# A minibinder along a strand of a DUF1543 protein

The starting design was a 65-residue minibinder that lay with its first strand paired against a strand of its target, a DUF1543 domain-containing protein from an uncultured Prochlorococcus species. Every structure and outcome described here was computed, and nothing was measured.

Target sequence: MVVLGGRADKANIELHDVRWAVGSRIEDTYDVLKRGWFGLQKGLHIDSYKKIKYIDGYKINLRNVESLKIKNNKFSDKSYTKNNLWFINIGGYDPISMQEKHEFGLVIAPSKIEAKNIAKSKWLIGCKKKSIKMILPL

Starting binder: QPPYRIVIRPLAGHVSAFERSIRSRGFVIKEIYADDDDDDDDDPVVSAVKLRSLKTGEEQYLFLN

Folding the sequences together gives this model.
Amino acid sequence: MVVLGGRADKANIELHDVRWAVGSRIEDTYDVLKRGWFGLQKGLHIDSYKKIKYIDGYKINLRNVESLKIKNNKFSDKSYTKNNLWFINIGGYDPISMQEKHEFGLVIAPSKIEAKNIAKSKWLIGCKKKSIKMILPL
Amino acid sequence: QPPYRIVIRPLAGHVSAFERSIRSRGFVIKEIYADDDDDDDDDPVVSAVKLRSLKTGEEQYLFLN
Repeated sequence: MVVLGGRADKANIELHDVRWAVGSRIEDTYDVLKRGWFGLQKGLHIDSYKKIKYIDGYKINLRNVESLKIKNNKFSDKSYTKNNLWFINIGGYDPISMQEKHEFGLVIAPSKIEAKNIAKSKWLIGCKKKSIKMILPL
Repeated sequence: QPPYRIVIRPLAGHVSAFERSIRSRGFVIKEIYADDDDDDDDDPVVSAVKLRSLKTGEEQYLFLN
């Protein structure tokens, strides 16, 4: 997880956004992060980053496809759907503060529907009218 | 860069979410097989499970990669 900061035309203040990038080192992500930035290249910087190792009792690894030691999964030809990693941005209305609130993060789920349900159960506790603002498979 | 894949495996010490996910698909976990991860500092992960279908009673192995 990488938090970027930078400037954009017509923005009065510095903008920040979250990016999900794959690499063995943070330096491996620089080109992808620069290409994906919506604003000016001048002044673009990393505010913070975090290596994501664990989500909800799952371990997250990066494997080279050729180095995988695990045999073909016989069960994949039946009813079991493999888990994916999902990015979700969720919004909701907080009746106490009278504000729209947002949370974002990662969930482990086999489908988009299950990922949305997990996010709604975990985030914005006490909010009403929760809606998924963004969902991306990683 | 080499082609990489994100690998997602349950922690052997924290399987409750995984077990719930399997049960919701109509299976019961009968056996859990764990391996040490290739990382130097890591907790064991679930590498395979033996499942039983709640519908048919059929048993089979699921390998996690």

Binder Pro3, Arg5, Val7, Arg9 and Leu11 formed a ladder of backbone hydrogen bonds with target Val65, Arg63, Asn61, Lys59 and Gly57. Between the rungs, binder Ile8 sat in a pocket lined by target Tyr58, Ile60, Asn83, Asn84, Leu85 and Ile108. An aspartate-rich binder loop faced target Lys53, Lys59 and Arg63, while the binder's helix and fourth strand met around target Tyr80.

## The paired strand and its surroundings

The first candidate, A17P with L62I, was computed to be strongly unfavorable. Binder Ala17 had grazed target Asp56 and Tyr58, and binder Leu62 had rested on target Tyr80. The variant could not be placed reliably on the target. Proline may have disturbed the helix, though the effects of the edits could not be separated.

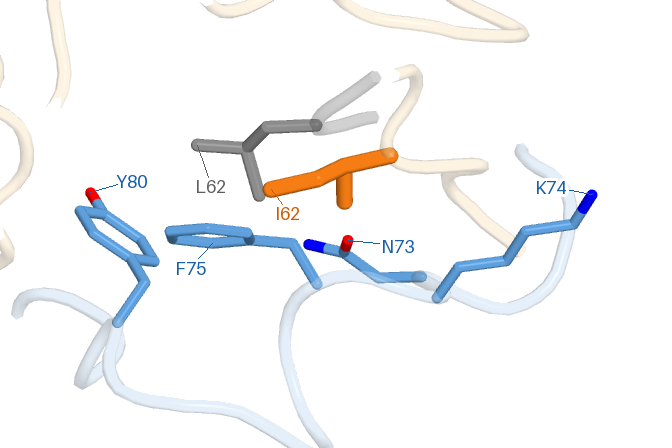
L62I is overlaid on the earlier pose, with the old side chain gray, the new one orange, and target Asn73, Lys74, Phe75 and Tyr80 blue. Each close-up shows one of several predicted models, with close polar atoms joined by dashes; only those that persist from model to model count as bonds in the text.

P10K with D37A was computed to be unfavorable. Binder Lys10 kept proline's contact with target Tyr58 and added a backbone hydrogen bond to target Ser79. Binder Ala37, however, gave up the aspartate's salt bridge to target Lys59 and hydrogen bond to target Asn61, and the helix lost its packing on target Tyr80. Those losses plausibly outweighed the gain.

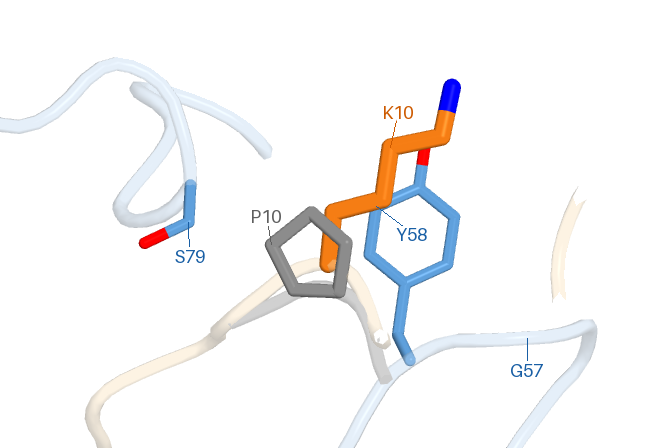
P10K is shown with target Gly57, Tyr58 and Ser79.

For I8D with R9Y, the computed result was strongly unfavorable, and no dependable pose emerged. Binder Ile8 had filled the largely hydrophobic pocket, where burying a carboxylate would be costly. Losing the hydrogen bond from binder Arg9 to target Asn61 may also have contributed.

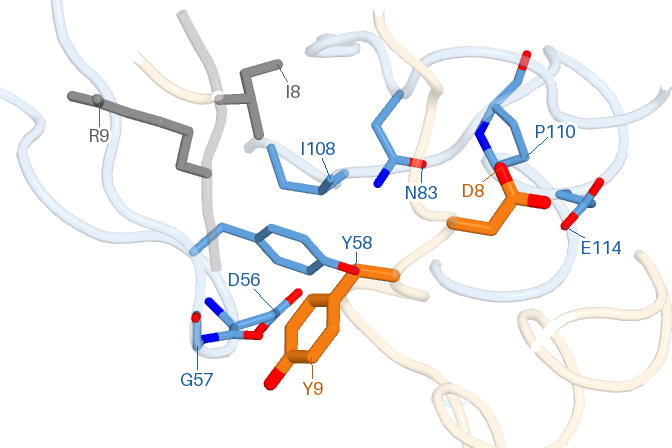
I8D and R9Y are overlaid on the earlier pose near target Tyr58, Asn83 and Ile108.

I8M with Y61Q came out essentially neutral. Binder Met8 touched the same pocket residues as isoleucine, suggesting that another sizeable hydrophobic side chain could serve. Binder Tyr61 had only brushed target Asn73 and Phe75, and glutamine made no lasting contact.

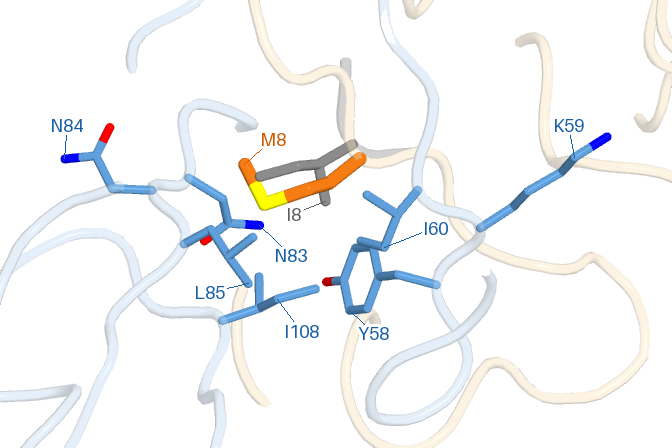
I8M is shown among target Tyr58, Ile60, Leu85 and Ile108.

## The acidic loop and the fourth strand

D41F left the prediction about where it was. Binder residue 41 lost its salt bridge to target Lys53, and the phenylalanine found no partner. Either that bridge was dispensable or gains elsewhere offset it, among them a salt bridge from binder Arg25 to target Glu114.

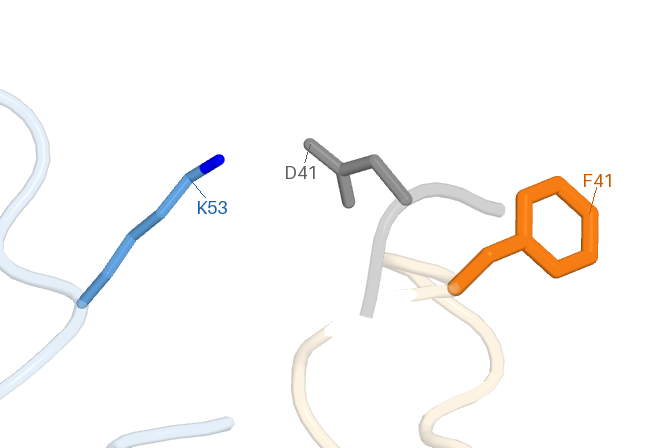
D41F is shown with target Lys53.

D39H with Q60L was also computed to be neutral, so the starting design remained the current lead. Binder Asp39 had scarcely reached target Lys59, and histidine made no stable contact. Binder Leu60 lay against target Phe75, as glutamine had, and also reached target Ser76 without evident benefit.

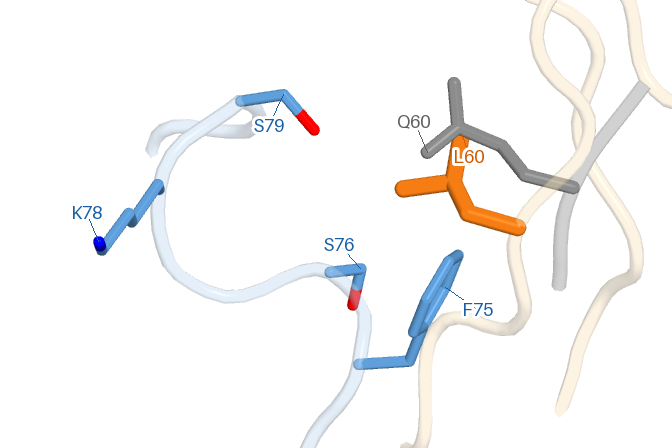
Q60L is shown near target Phe75, Ser76, Lys78 and Ser79.

The pair L62R and F63D was computed to be favorable and became the current lead. Binder Arg62 kept leucine's packing on target Tyr80, extended it to target Thr81 and hydrogen-bonded to the backbone of target Asp77. Arginine may have suited this spot because its long stem can pack while its tip donates hydrogen bonds. Binder Asp63 lost the backbone hydrogen bond that phenylalanine had made to target Asn73 and had no regular partner in this model, but neither edit was tested alone.

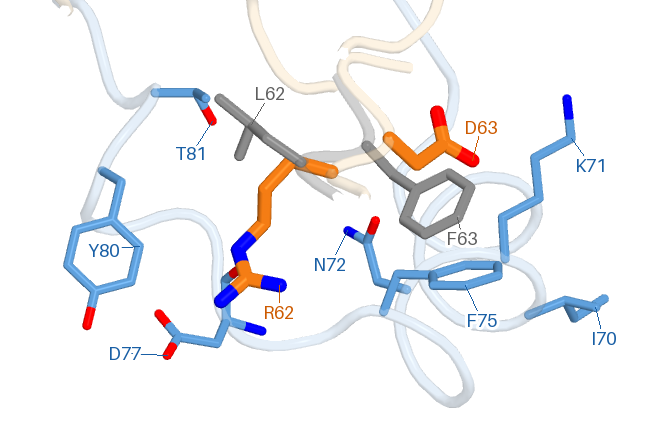
L62R and F63D are shown with target Lys71, Phe75, Asp77, Tyr80 and Thr81.

## Around target Tyr58 and Lys59

On that new lead, P10L with D63N was computed to be unfavorable. Binder Leu10 still touched target Tyr58, and binder residue 63 stayed unengaged, so the edited residues' own contacts explained little. Elsewhere, binder Phe18 lost target Tyr58 and binder Ile22 lost target Thr81, hinting that the helix had shifted.

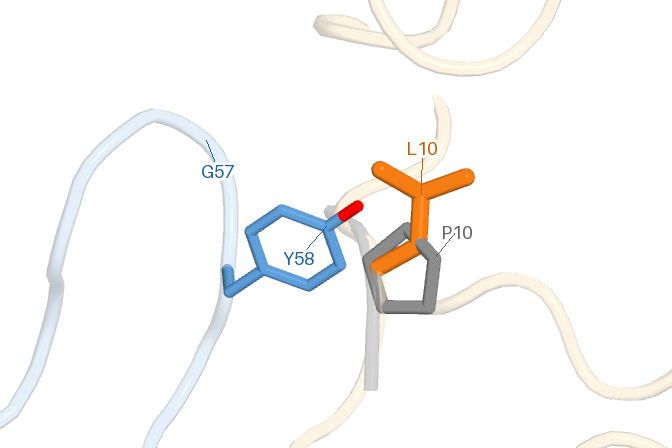
P10L is shown beside target Gly57 and Tyr58.

The computation was unfavorable for D38R with V45Y. Binder Val45 had leaned on target Lys59 and binder Asp38 had lightly touched target Arg63, whereas neither replacement held a contact. The hydrogen bond from binder Arg9 to target Asn61 also disappeared. Arginine may have been repelled by this basic patch, or tyrosine may have been too bulky.

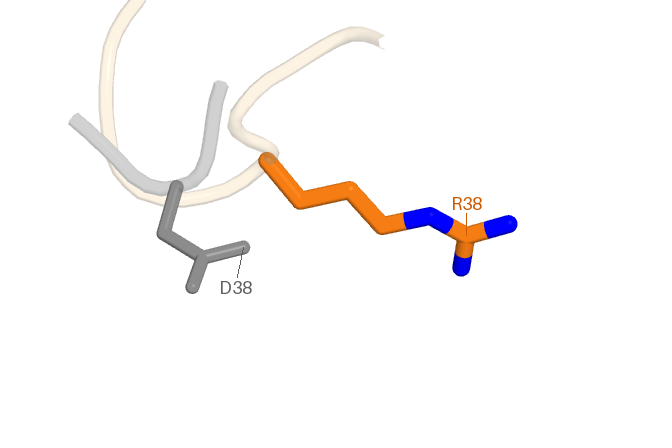
D38R is shown with the old binder overlaid on the new pose and no target residue near enough to draw.

L11T with V45Q was computed to be unfavorable as well. Binder Thr11 kept the backbone bond to target Gly57, added another hydrogen bond there and still touched target Tyr54, but lost leucine's packing on target Gly57 and Lys59. Binder Gln45 stayed on target Lys59 and bonded to target Asn61, while binder Arg9 lost its own bond to that residue. The new polar contacts apparently did not repay the losses.

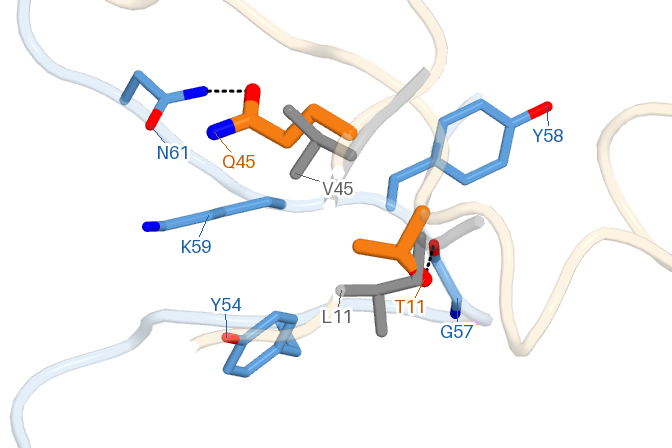
L11T and V45Q are shown with target Tyr54, Gly57, Lys59 and Asn61.

Combining I6A and F18L gave a strongly unfavorable prediction, with no trustworthy placement. Binder Ile6 had lightly touched a mostly hydrophobic surface including target Val22, Leu62 and Leu138, and binder Phe18 had lain against target Tyr58. Shrinking both could have weakened the interface or the binder's own core.

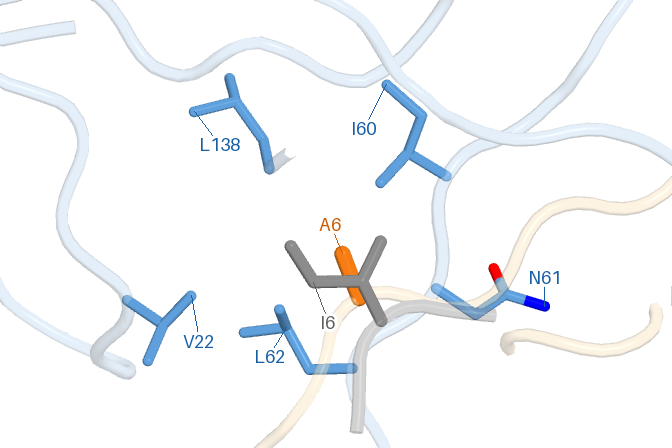
I6A is shown with target Val22, Ile60, Leu62 and Leu138.

## The first strand and the helix

Y4M with D43R was computed to be favorable, and both edits were carried forward. Binder Tyr4 had packed only against target Leu62 in the current lead, whereas methionine lay along target Leu62, Arg63 and Asn64. Nearby, binder Arg5 gained packing on target Arg63, despite their like charges, and a hydrogen bond to target Ser67. Binder Arg43 packed against target Tyr54, replacing aspartate's hydrogen bond. A flexible methionine may have let the strand settle, though either edit could have supplied the gain.

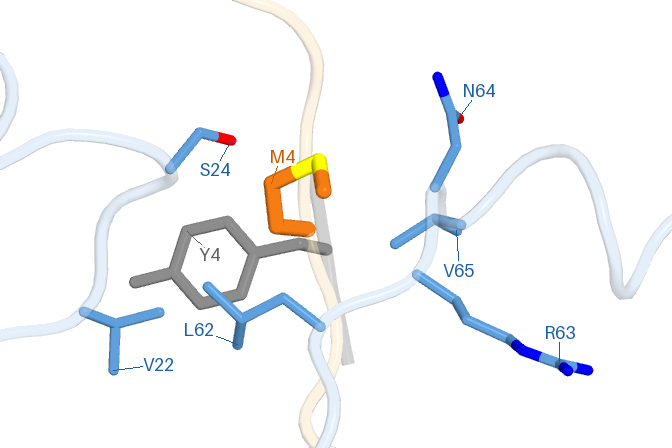
Y4M is shown alongside target Val22, Leu62, Arg63 and Asn64.

I8A with D39I was strongly unfavorable in the computation. Binder Ala8 reached only target Tyr58 and Ile108, leaving target Ile60, Asn83, Asn84 and Leu85 untouched. Binder Ile39 lost the salt bridge that aspartate made to target Lys59 in the current lead. An underfilled pocket was a likely cause, perhaps compounded by the missing charge.

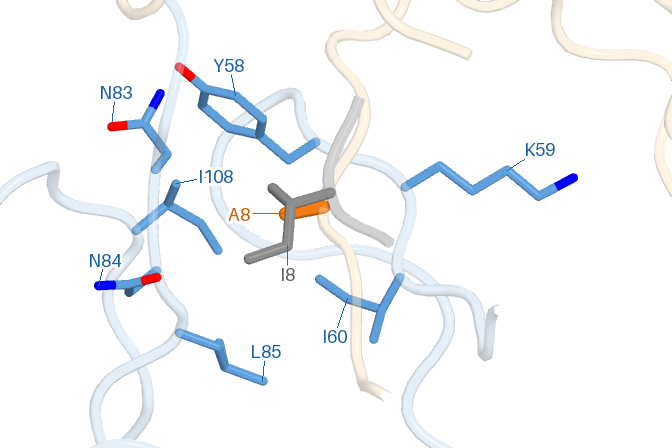
I8A is shown among target Tyr58, Ile60, Leu85 and Ile108.

The single edit F18G was computed to be strongly unfavorable. It removed the binder ring that had rested on target Tyr58, and the complex could no longer be modelled with confidence. This isolated position 18 as important, although glycine could have acted by destabilizing the helix as well as by removing the contact.

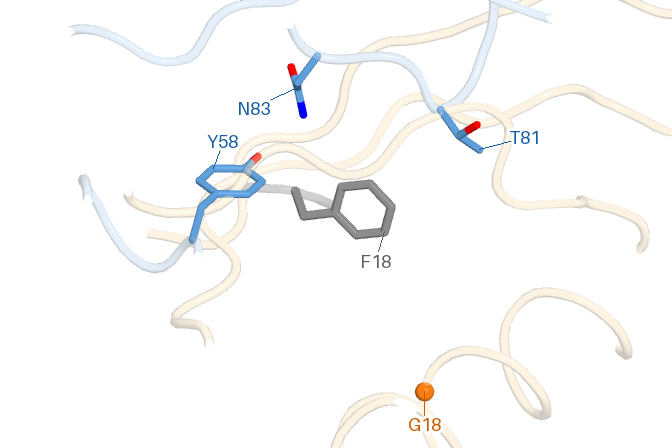
F18G is overlaid on the earlier pose near target Tyr58, Thr81 and Asn83.

## The edges of the interface

L64Q gave an unfavorable computed result. Binder Leu64 had packed against target Thr81, and glutamine hydrogen-bonded to target Tyr80 instead. Binder Arg5 also lost its hold on target Arg63 and Ser67. Nonpolar packing seemed more useful here than the new hydrogen bond.

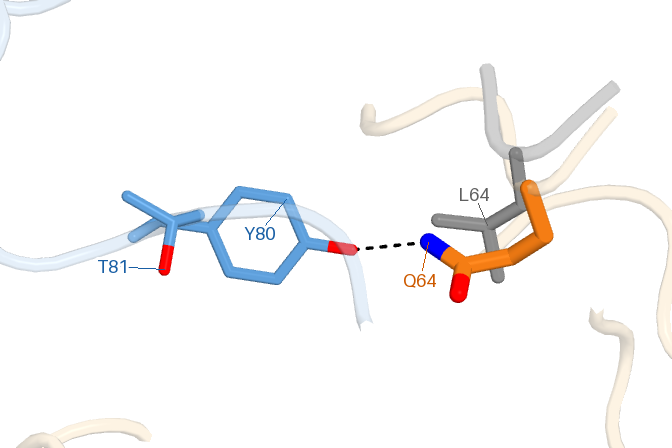
L64Q is shown with target Tyr80 and Thr81.

M4Y with D63F, which restored the starting residues at both positions, was computed to be unfavorable. Binder Tyr4 touched target Val22 and Asn64 but lost methionine's contacts with target Leu62 and Arg63. In the current lead, binder Asp63 had formed a salt bridge with target Lys71 and packed against target Phe75; phenylalanine merely skimmed the latter. This supported keeping Met4 and Asp63 in the binder without showing which mattered more.

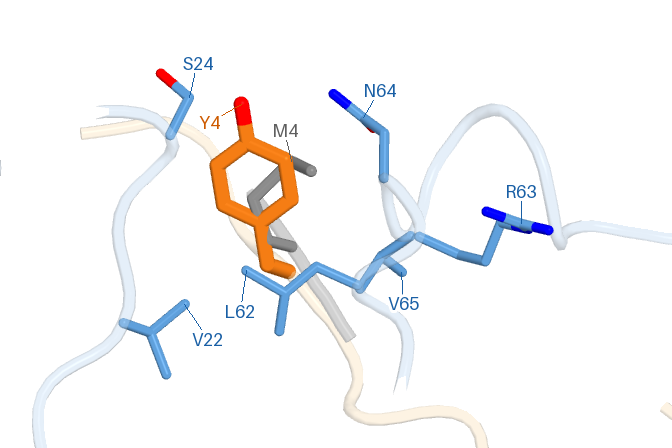
M4Y is shown with target Val22, Leu62, Arg63 and Asn64.

On its own, D36P was computed to be favorable and was kept. Neither aspartate nor proline at this binder position held a contact with the target, so the effect appeared indirect. Binder Asp38 and Asp39 gained contacts with target Asn61, and binder Leu11 regained target Lys59, although some contacts elsewhere lapsed. Proline restricts the backbone and may have held the acidic loop in a more useful shape.

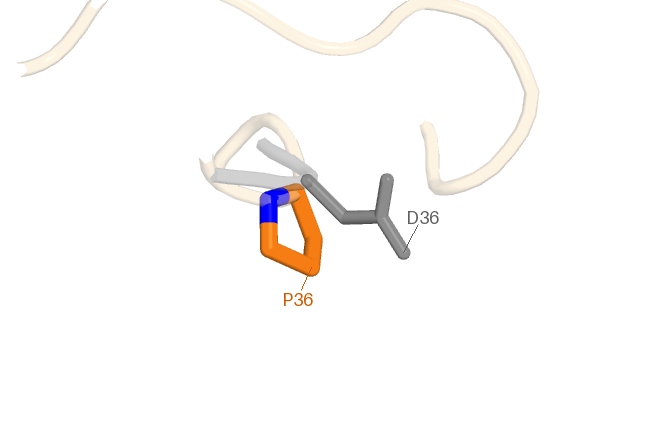
D36P is shown with no target residue close enough to draw.

## What the target wants from a binder

The best design carried Y4M, D36P, D43R, L62R and F63D. It was computed to be far more favorable than the start, and its interface was predicted with confidence.

Final binder: QPPMRIVIRPLAGHVSAFERSIRSRGFVIKEIYADPDDDDDDRPVVSAVKLRSLKTGEEQYRDLN

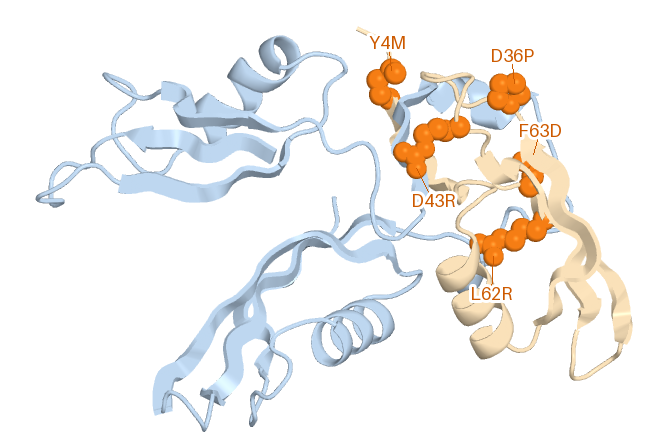
The whole final complex is shown with the target pale blue, the binder pale orange and the side chains that differ from the start as orange spheres.

The predictions favored a binder strand, from Pro3 to Leu11, paired with target Val65 through Gly57 and supported by hydrophobic side chains. Binder position 8 accepted isoleucine or methionine in the pocket, and position 18 did best with phenylalanine against target Tyr58. Leu64 was also worth keeping in the binder, as were Ile6, Pro10, Leu11 and Val45, though the evidence for the latter group came from paired edits.

Around that strand, the predictions favored binder aspartates at 37 to 39 facing target Lys59, Asn61 and Arg63, with a proline just before them. The favored pairs placed binder Met4 along target Leu62 to Asn64, binder Arg43 on target Tyr54, binder Arg62 on target Thr81 and binder Asp63 beside target Lys71. Binder positions 41, 60 and 61 tolerated the substitutions tried.

The least favorable candidates put a charged or tiny residue at binder position 8, removed the ring at 18, or included a proline in the helix. Trading nonpolar packing for an extra hydrogen bond was also disfavored in the candidates that changed binder Leu11 or Leu64.